The starting design is a 125-residue nanobody that finds no well-defined position on its target, a response regulator from Nostocaceae (possibly a single domain of it). All structures here are computed, so every effect on binding is a prediction, not a measurement.

Target: MVDTRIFIVEDEILVAREIEGHLHSLGYHVVGIAASGETALEQIAELQPNLVLVDIVLKGEQDGIAVAQQVRDRFDIPVVYLTAYVDAPTLERAKRTYPFGYILKPGLFHSKKLLKCV

Starting binder: QVQLVESGGGSVQAGGSLRLSCAASGRTISDYSMAWFRQAPGKERENVAVIHRGVGITYYAESVKGRFTISRDNAKNTVYLQMNSLKPEDTAVYYCAADSAEYFIALNPRFYDYWGQGTQVTVSS

Predicted starting complex, target first:
């Protein structure tokens, strides 16, 4: 079984830690968390995760969709979005990055399906 | 647990319409997010549409948005794909798939545990 090494991109640290704790309880391994797109891309290059979870709505210079596009283009790493039922135009932009899926409620997500991303 | 059988495929001229059906047995479709995928020769299997379990939120591939509609009939335990304004590039084997995960909308085929055998759709110029 391939060890799933997850990187989280989420600008609210308490939310990111809650997601990390939930993923650990499901048996996943979180290797890093970043609050901004530039920091995320640098750390992803260094840590080489095999799955990236990205909040669609990410404050700062790059939104989560821009980050996801670069993760796909530069590293060829699967992306799953963390979503809170965003508006339709935002969702259409996200779809064009060809994500593996969307987690609708990360604190309630109860599946080992993320193992299938690797 | 759930068994899926597609029907309604066939040959049609460009601009035409077809309706695919996916009859489910063993379990009710209300417990699953249901999806249509397609695979053209020499290409990877790709998502066409998803209808999420529960509230029925739908997702469509950009290439079919506005032309295709996914729906379900819980009383008949059947999922449909209405395909309008068909184009030659829609030619593929179409597969119905089911995923039981809550709070996850899967777009990649590797997340789906239950699949039908597929039905061929051929669109001629």
């Amino acid at each position: 079984m391939v060890d799933t090494r997850i990187f989280i991109v989420e600008d609210e640290i308490l939310v990111a830690r809650e997601i990390e704790g939930h993923l650990h309880s499901l048996g996943y391994h979180v290797v890093g968390i970043a609050a901004s797109g530039e920091t995320a891309l640098e750390q992803i290059a260094e840590l080489q995760p095999n799955l990236v979870l990205v909040d669609i709505v990410l404050k700062g210079e790059q939104d989560g969709i821009a980050v996801a596009q670069q993760v796909r283009d530069r590293f060829d790493i699967p992306v799953v979005y963390l979503t809170a039922y965003v508006d339709a135009p935002t969702l259409e932009r996200a779809k064009r990055t060809y994500p593996f899926g969307y987690i609708l409620k990360p604190g309630l997500f109860h599946s080992k399906k993320l193992l299938k991303c690797v | 647990q759930v068994q899926l059988v597609e029907s309604g495929g066939g040959s049609v001229q460009a601009g035409g319409s077809l309706r695919l059906s996916c009859a489910a047995s063993g379990r009710t479709i209300s417990d699953y997010s249901m999806a249509w995928f397609r695979q053209a020769p020499g290409k990877e299997r790709e998502n066409v549409a998803v209808i999420h379990r529960g509230v029925g939120i739908t997702y469509y591939a950009e290439s079919v948005k506005g032309r295709f509609t996914i729906s379900r009939d819980n009383a008949k335990n059947t999922v449909y794909l209405q395909m309008n304004s068909l184009k030659p590039e829609d030619t593929a084997v179409y597969y119905c798939a089911a995923d039981s995960a809550e709070y996850f909308i899967a777009l990649n085929p590797r997340f789906y545990d239950y699949w039908g055998q597929g039905t061929q759709v051929t669109v001629s110029s």

Residues are numbered sequentially along each chain, not by an antibody scheme. Each step makes swaps in the running best binder, initially the starting design.

Problem: Is the A101E/L107P variant's binding stronger or weaker?

Solution: Weaker, by prediction. The binder's CDR3 loop gains a negative charge and trades a leucine for a backbone-restricting proline. Neither version has a reliable pose, so contacts cannot explain the loss.

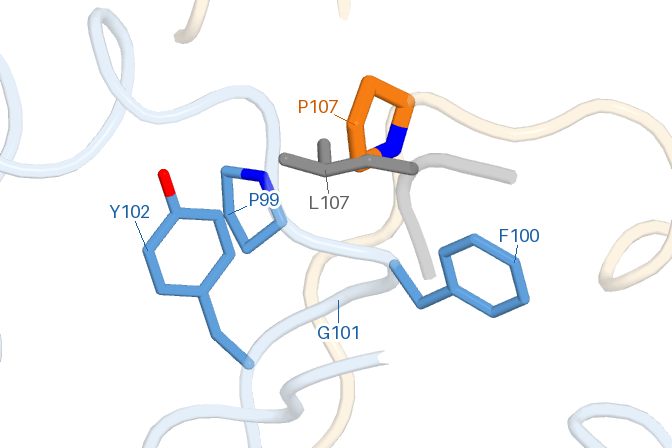
Binder swap L107P beside target P99, F100, G101 and Y102, with the old side chain gray, the new one orange and target residues blue. Here and below, any dashes link polar atoms that lie close in one sampled model; only those that persist from model to model count as bonds in the text.

Problem: Would you expect Y59Q/Y103P to help this binder engage the target?

Solution: No, it should hinder engagement. CDR2 and CDR3 each lose an aromatic ring, possibly useful packing surface, though the binder's placement remains uncertain.

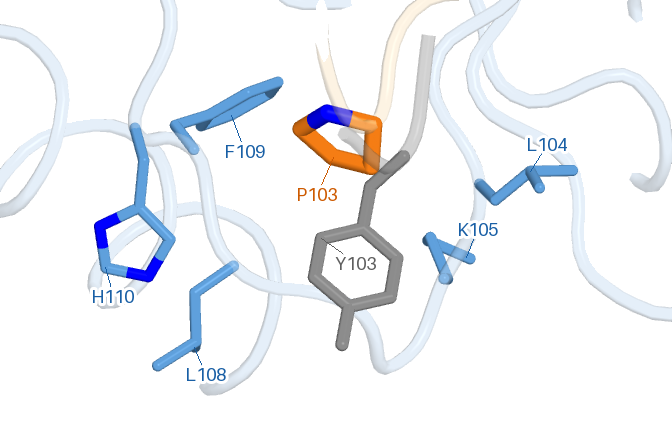
Binder swap Y103P with target L104, K105, L108 and F109.

Problem: Suppose F111H is introduced. What happens to binding?

Solution: It is predicted to weaken. Histidine makes this CDR3 position smaller and more polar, suggesting that a hydrophobic ring suits it better, although no dependable pose confirms this.

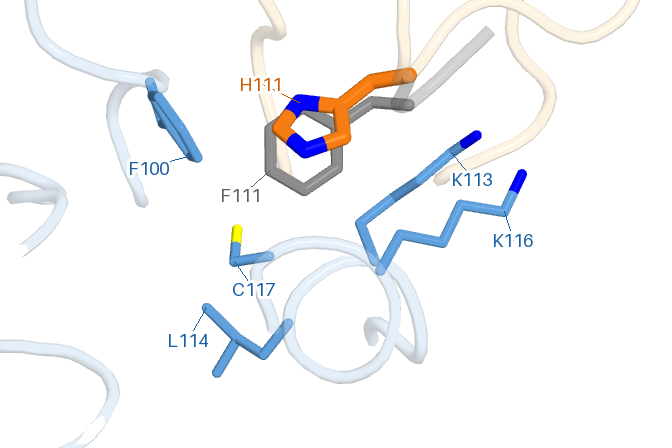
Binder swap F111H with target F100, K113, K116 and C117.

Problem: Would the binder bind better or worse after D113W?

Solution: Worse, according to the model. A bulky aromatic replaces a small acid in CDR3. The lost charge or added size could matter, but the pose is unresolved.

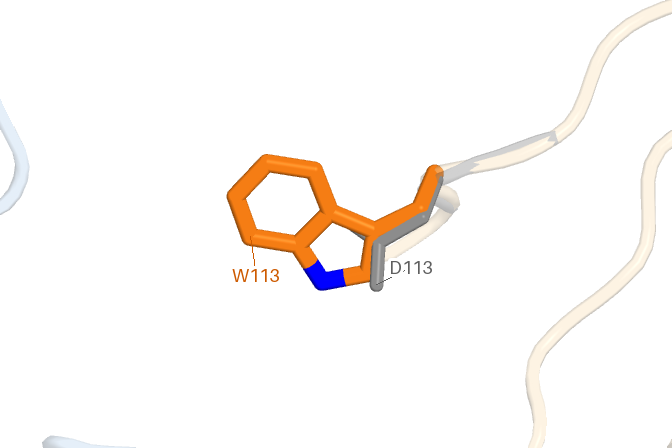
Binder swap D113W, with the old binder laid onto the new pose and no target residue close enough to draw.

Problem: Does E102D/A106L lose or gain affinity relative to the running best?

Solution: It loses predicted affinity. One CDR3 swap shortens an acid and the other enlarges a nonpolar side chain. No trustworthy contacts point to either as the cause.

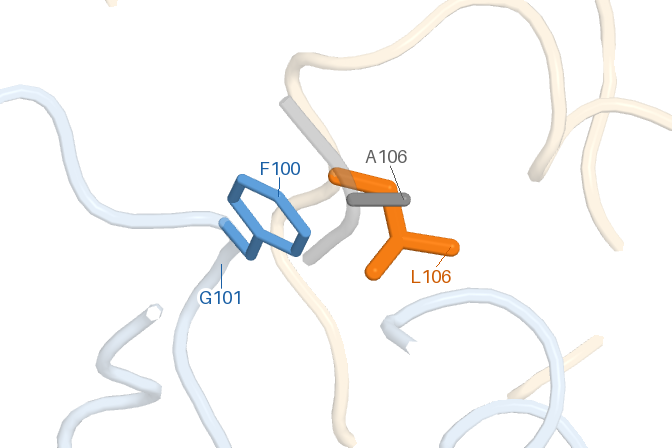
Binder swap A106L with target F100 and G101.

Problem: What does A101D/R110F do to the strength of the complex?

Solution: It weakens the modeled complex. Adding an acid and replacing arginine with an aromatic ring makes CDR3 more negative, and the binder still does not settle. The two effects cannot be separated.

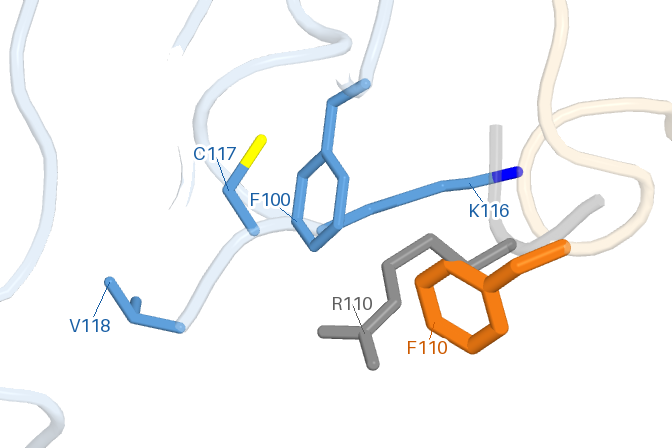
Binder swap R110F with target F100, K116, C117 and V118.

Problem: Which word fits binding by N108F/F111E, stronger or weaker?

Solution: Weaker, as computed. CDR3 gains a ring at 108 and exchanges one for an acid at 111. Placement stays unclear, though both variants lacking binder F111 have now fared worse.

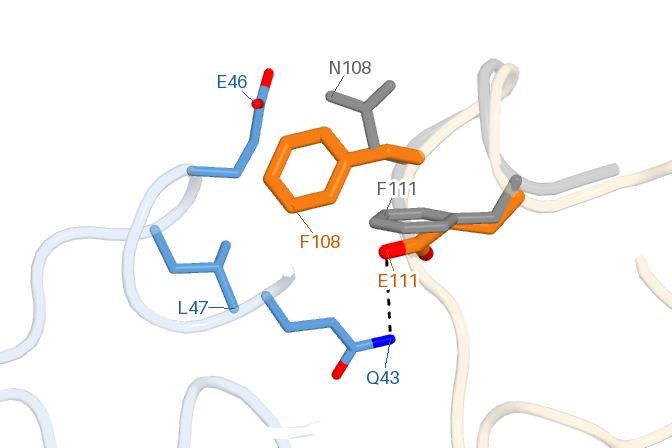
Binder swaps N108F/F111E with target Q43, E46 and L47, the old binder laid onto the new pose.

Problem: Should I57L help the binder engage the target?

Solution: No, predicted engagement seems unaffected. This CDR2 swap changes branching while preserving size and hydrophobicity. No clear pose emerges, and the swap is not kept.

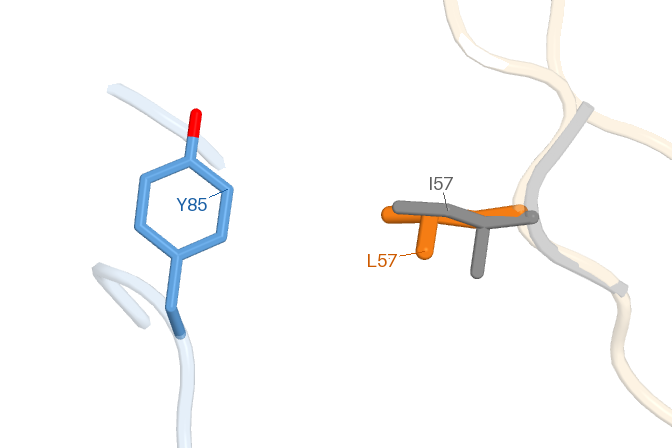
Binder swap I57L with target Y85.

Problem: If Y103F/D113T is introduced, what happens to binding?

Solution: It is expected to weaken. CDR3 loses a hydroxyl at 103 and a charge at 113. As with D113W, the missing acid may matter, but there are no reliable contacts to check.

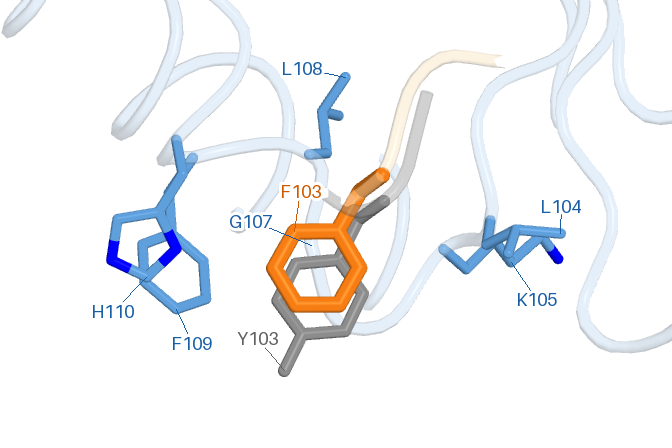
Binder swap Y103F with target L104, K105, L108 and F109.

Problem: Does the binder bind better or worse after L107Y/N108L?

Solution: Worse, in the prediction. Neighboring CDR3 positions gain an aromatic ring and lose a polar amide, and the uncertain pose offers no explanation. The starting design remains the running best.

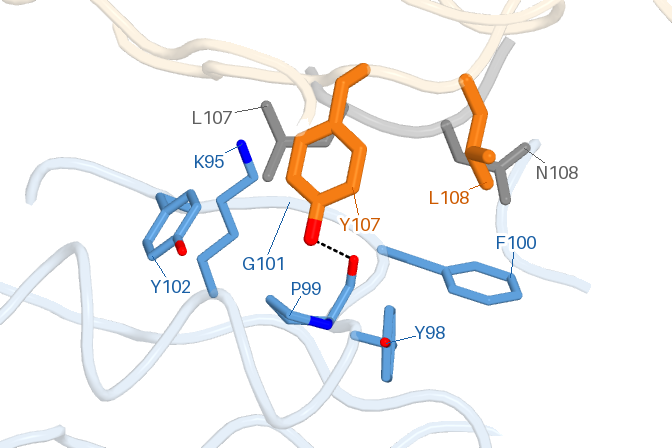
Binder swaps L107Y/N108L with target K95, P99, F100 and Y102.

Problem: Can you tell whether R110I loses or gains affinity?

Solution: It gains a great deal of predicted affinity and becomes the running best. The previously unplaced binder now takes a defined pose, with I110 in CDR3 resting against target F100 and K116. Arginine may have been repelled by that lysine, whereas isoleucine can lie against its hydrocarbon stem and the phenylalanine ring. R110F also removes the charge, but its different shape or the accompanying A101D may cancel any benefit.

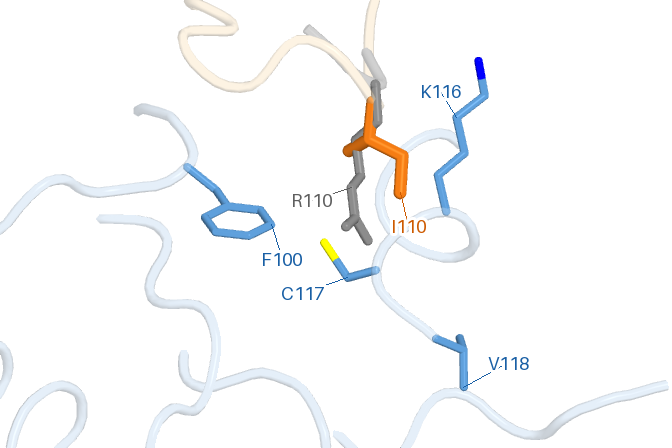
Binder swap R110I with target F100, K116, C117 and V118.

Problem: How does Y59H/F104Y affect the strength of the complex?

Solution: It greatly weakens the predicted complex. Beforehand, binder Y59 in CDR2 leans on target K95, and binder F104 in CDR3 nestles among target G101, Y102, I103, F109 and L114. Afterward, the defined pose is gone. A hydroxyl may be costly in that largely nonpolar patch, though the smaller ring at 59 could also be responsible.

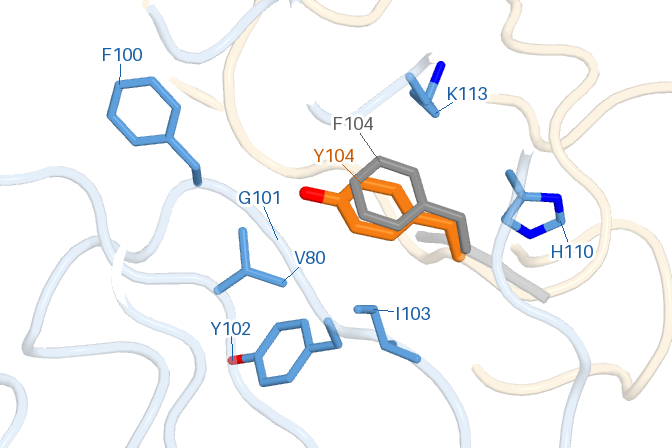
Binder swap F104Y with target V80, G101, Y102, I103 and K113.

Problem: Is binding stronger or weaker with G56P/D99E?

Solution: Stronger, by prediction, and both swaps join R110I in the running best. Binder position 56 in CDR2 makes no consistent target contact before or after. At 99 in CDR3, either acid touches target K113 and forms a salt bridge with it. These unchanged contacts do not explain the gain. Proline may stiffen its loop, or the longer glutamate may reach the lysine more comfortably.

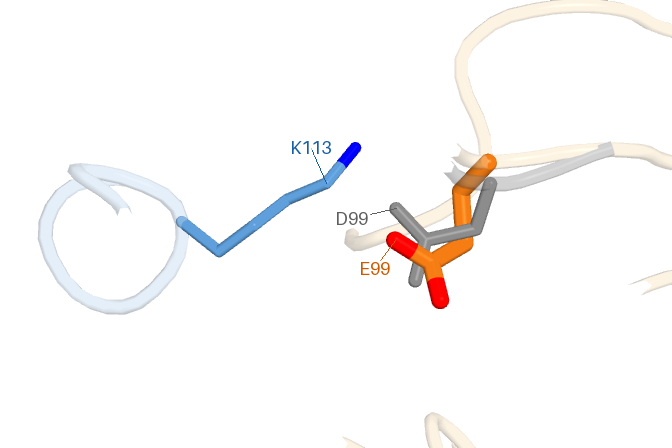
Binder swap D99E with target K113.

Problem: Would you expect N108H to help engagement?

Solution: No, it should hinder it. In CDR3, histidine retains asparagine's packing and backbone hydrogen bond with target F100. Elsewhere, binder Y103 trades contact with target K105 for G107, binder H52 loses target L104, and binder F111 loses target K116. The larger side chain may shift the surrounding interface.

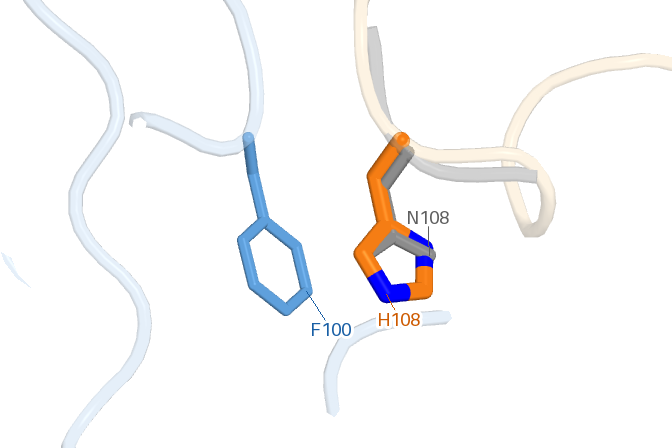
Binder swap N108H with target F100.

Problem: Suppose the binder receives Y59K/I110S. What happens to binding?

Solution: It is predicted to weaken sharply. In the running best, binder Y59 lies against target K95 and Y102, and binder I110 against target K116; the variant has no dependable pose. Lysine could be repelled by target K95, and serine offers little nonpolar surface, so either swap may contribute.

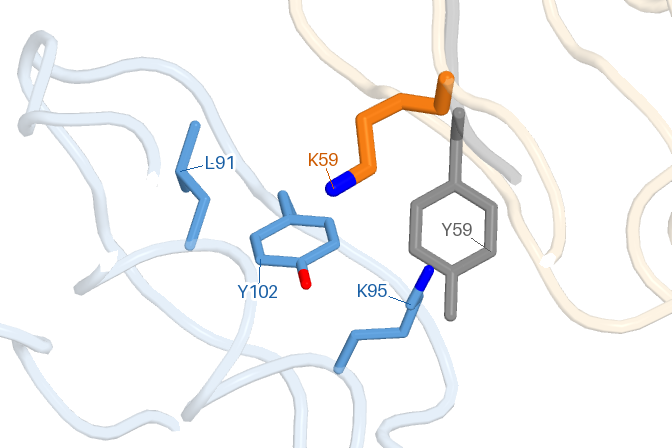
Binder swap Y59K with target L91, K95 and Y102.

Problem: Would binding be better or worse after N108E?

Solution: Far worse, as modeled. Binder N108 rests on target F100 and shares a backbone hydrogen bond with it, but with glutamate the binder's placement becomes uncertain. Glutamate could make the same backbone bond, so its charge or length probably fits poorly beside that ring.

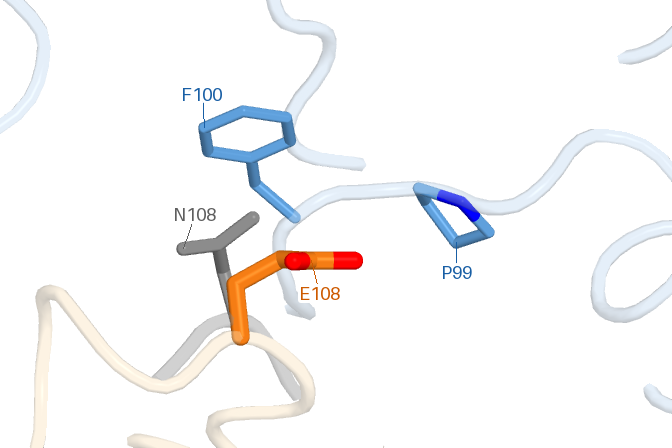
Binder swap N108E with target P99 and F100, the variant laid onto the earlier design's pose.

Problem: Does I57V/A101Y lose or gain affinity against the running best?

Solution: It loses a great deal of predicted affinity. Binder position 57 goes from grazing target L104 to grazing V86 and L91. Binder A101 touches target K113, whereas Y101 meets target F109 and S111 and hydrogen-bonds to the H110 backbone. Binder E99 and F104 lose their packing with target K113 and L114, respectively, while binder E62 leaves the like-charged target E92. Tyrosine's bulk may displace CDR3 despite its new contacts, but neither swap is tested alone.

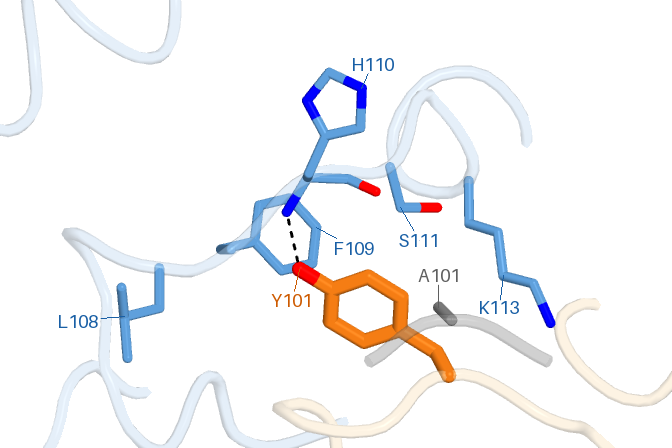
Binder swap A101Y with target F109, H110, S111 and K113.

Problem: What does I110E do to the strength of the complex?

Solution: It severely weakens the computed complex. Binder I110 sits against target K116, while the glutamate variant has no settled pose. An acid might seem a good partner for lysine, yet both arginine and glutamate fare far worse than isoleucine, suggesting that nonpolar packing matters more here than charge pairing.

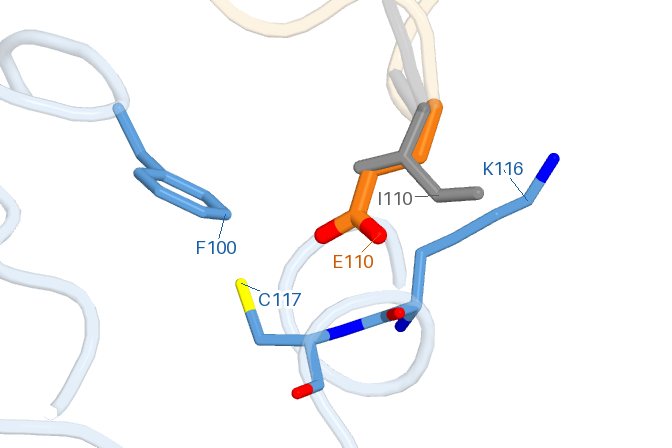
Binder swap I110E with target F100, K116 and C117, the variant laid onto the earlier design's pose.

The overall best design carries G56P/D99E/R110I. It is predicted to bind far better than the start, with moderate confidence in its modeled interface.

Final binder: QVQLVESGGGSVQAGGSLRLSCAASGRTISDYSMAWFRQAPGKERENVAVIHRGVPITYYAESVKGRFTISRDNAKNTVYLQMNSLKPEDTAVYYCAAESAEYFIALNPIFYDYWGQGTQVTVSS

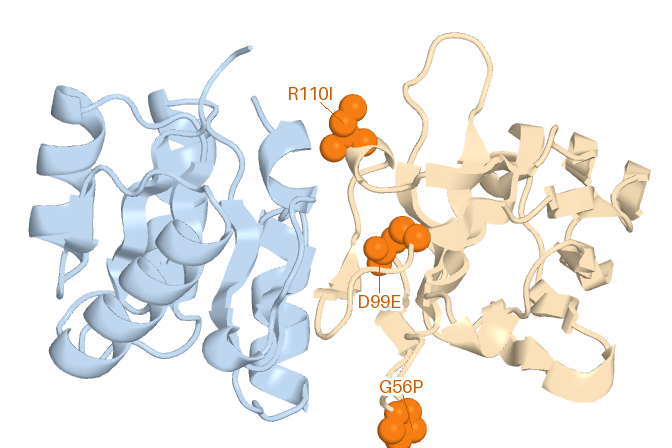
The whole final complex, with the target pale blue, the binder pale orange and the G56P/D99E/R110I side chains as orange spheres.

The predictions favor a binder whose CDR3 runs along the target's F100 to L104 stretch, most of which is a strand. Binder Y103 and I105 form backbone hydrogen bonds with target L104 and Y102, respectively, and binder L107 and N108 with target F100. Hydrophobic side chains accompany this pairing: binder F104 sits by target I103, F109 and L114, and binder F111 by target F100 and C117. The clearest preference is for isoleucine at binder 110, against target K116.

Around this core, the models favor acids at binder 99 and 113, which both pair with K113 on a target helix, the latter also reaching K116. Binder Y59 covers target K95 and Y102, and the binder's framework K65 forms a salt bridge with target E92. Proline at binder 56 and glutamate at 99 are supported only as a pair.

Single swaps in the binder argue against charge at 110, histidine or glutamate in place of N108, histidine at 111 and tryptophan at 113. Less directly, the predictions for paired swaps favor keeping binder 101 small, tyrosine at 59 and phenylalanine at 104, and avoiding proline at 103 and 107, where the backbone pairs with the target.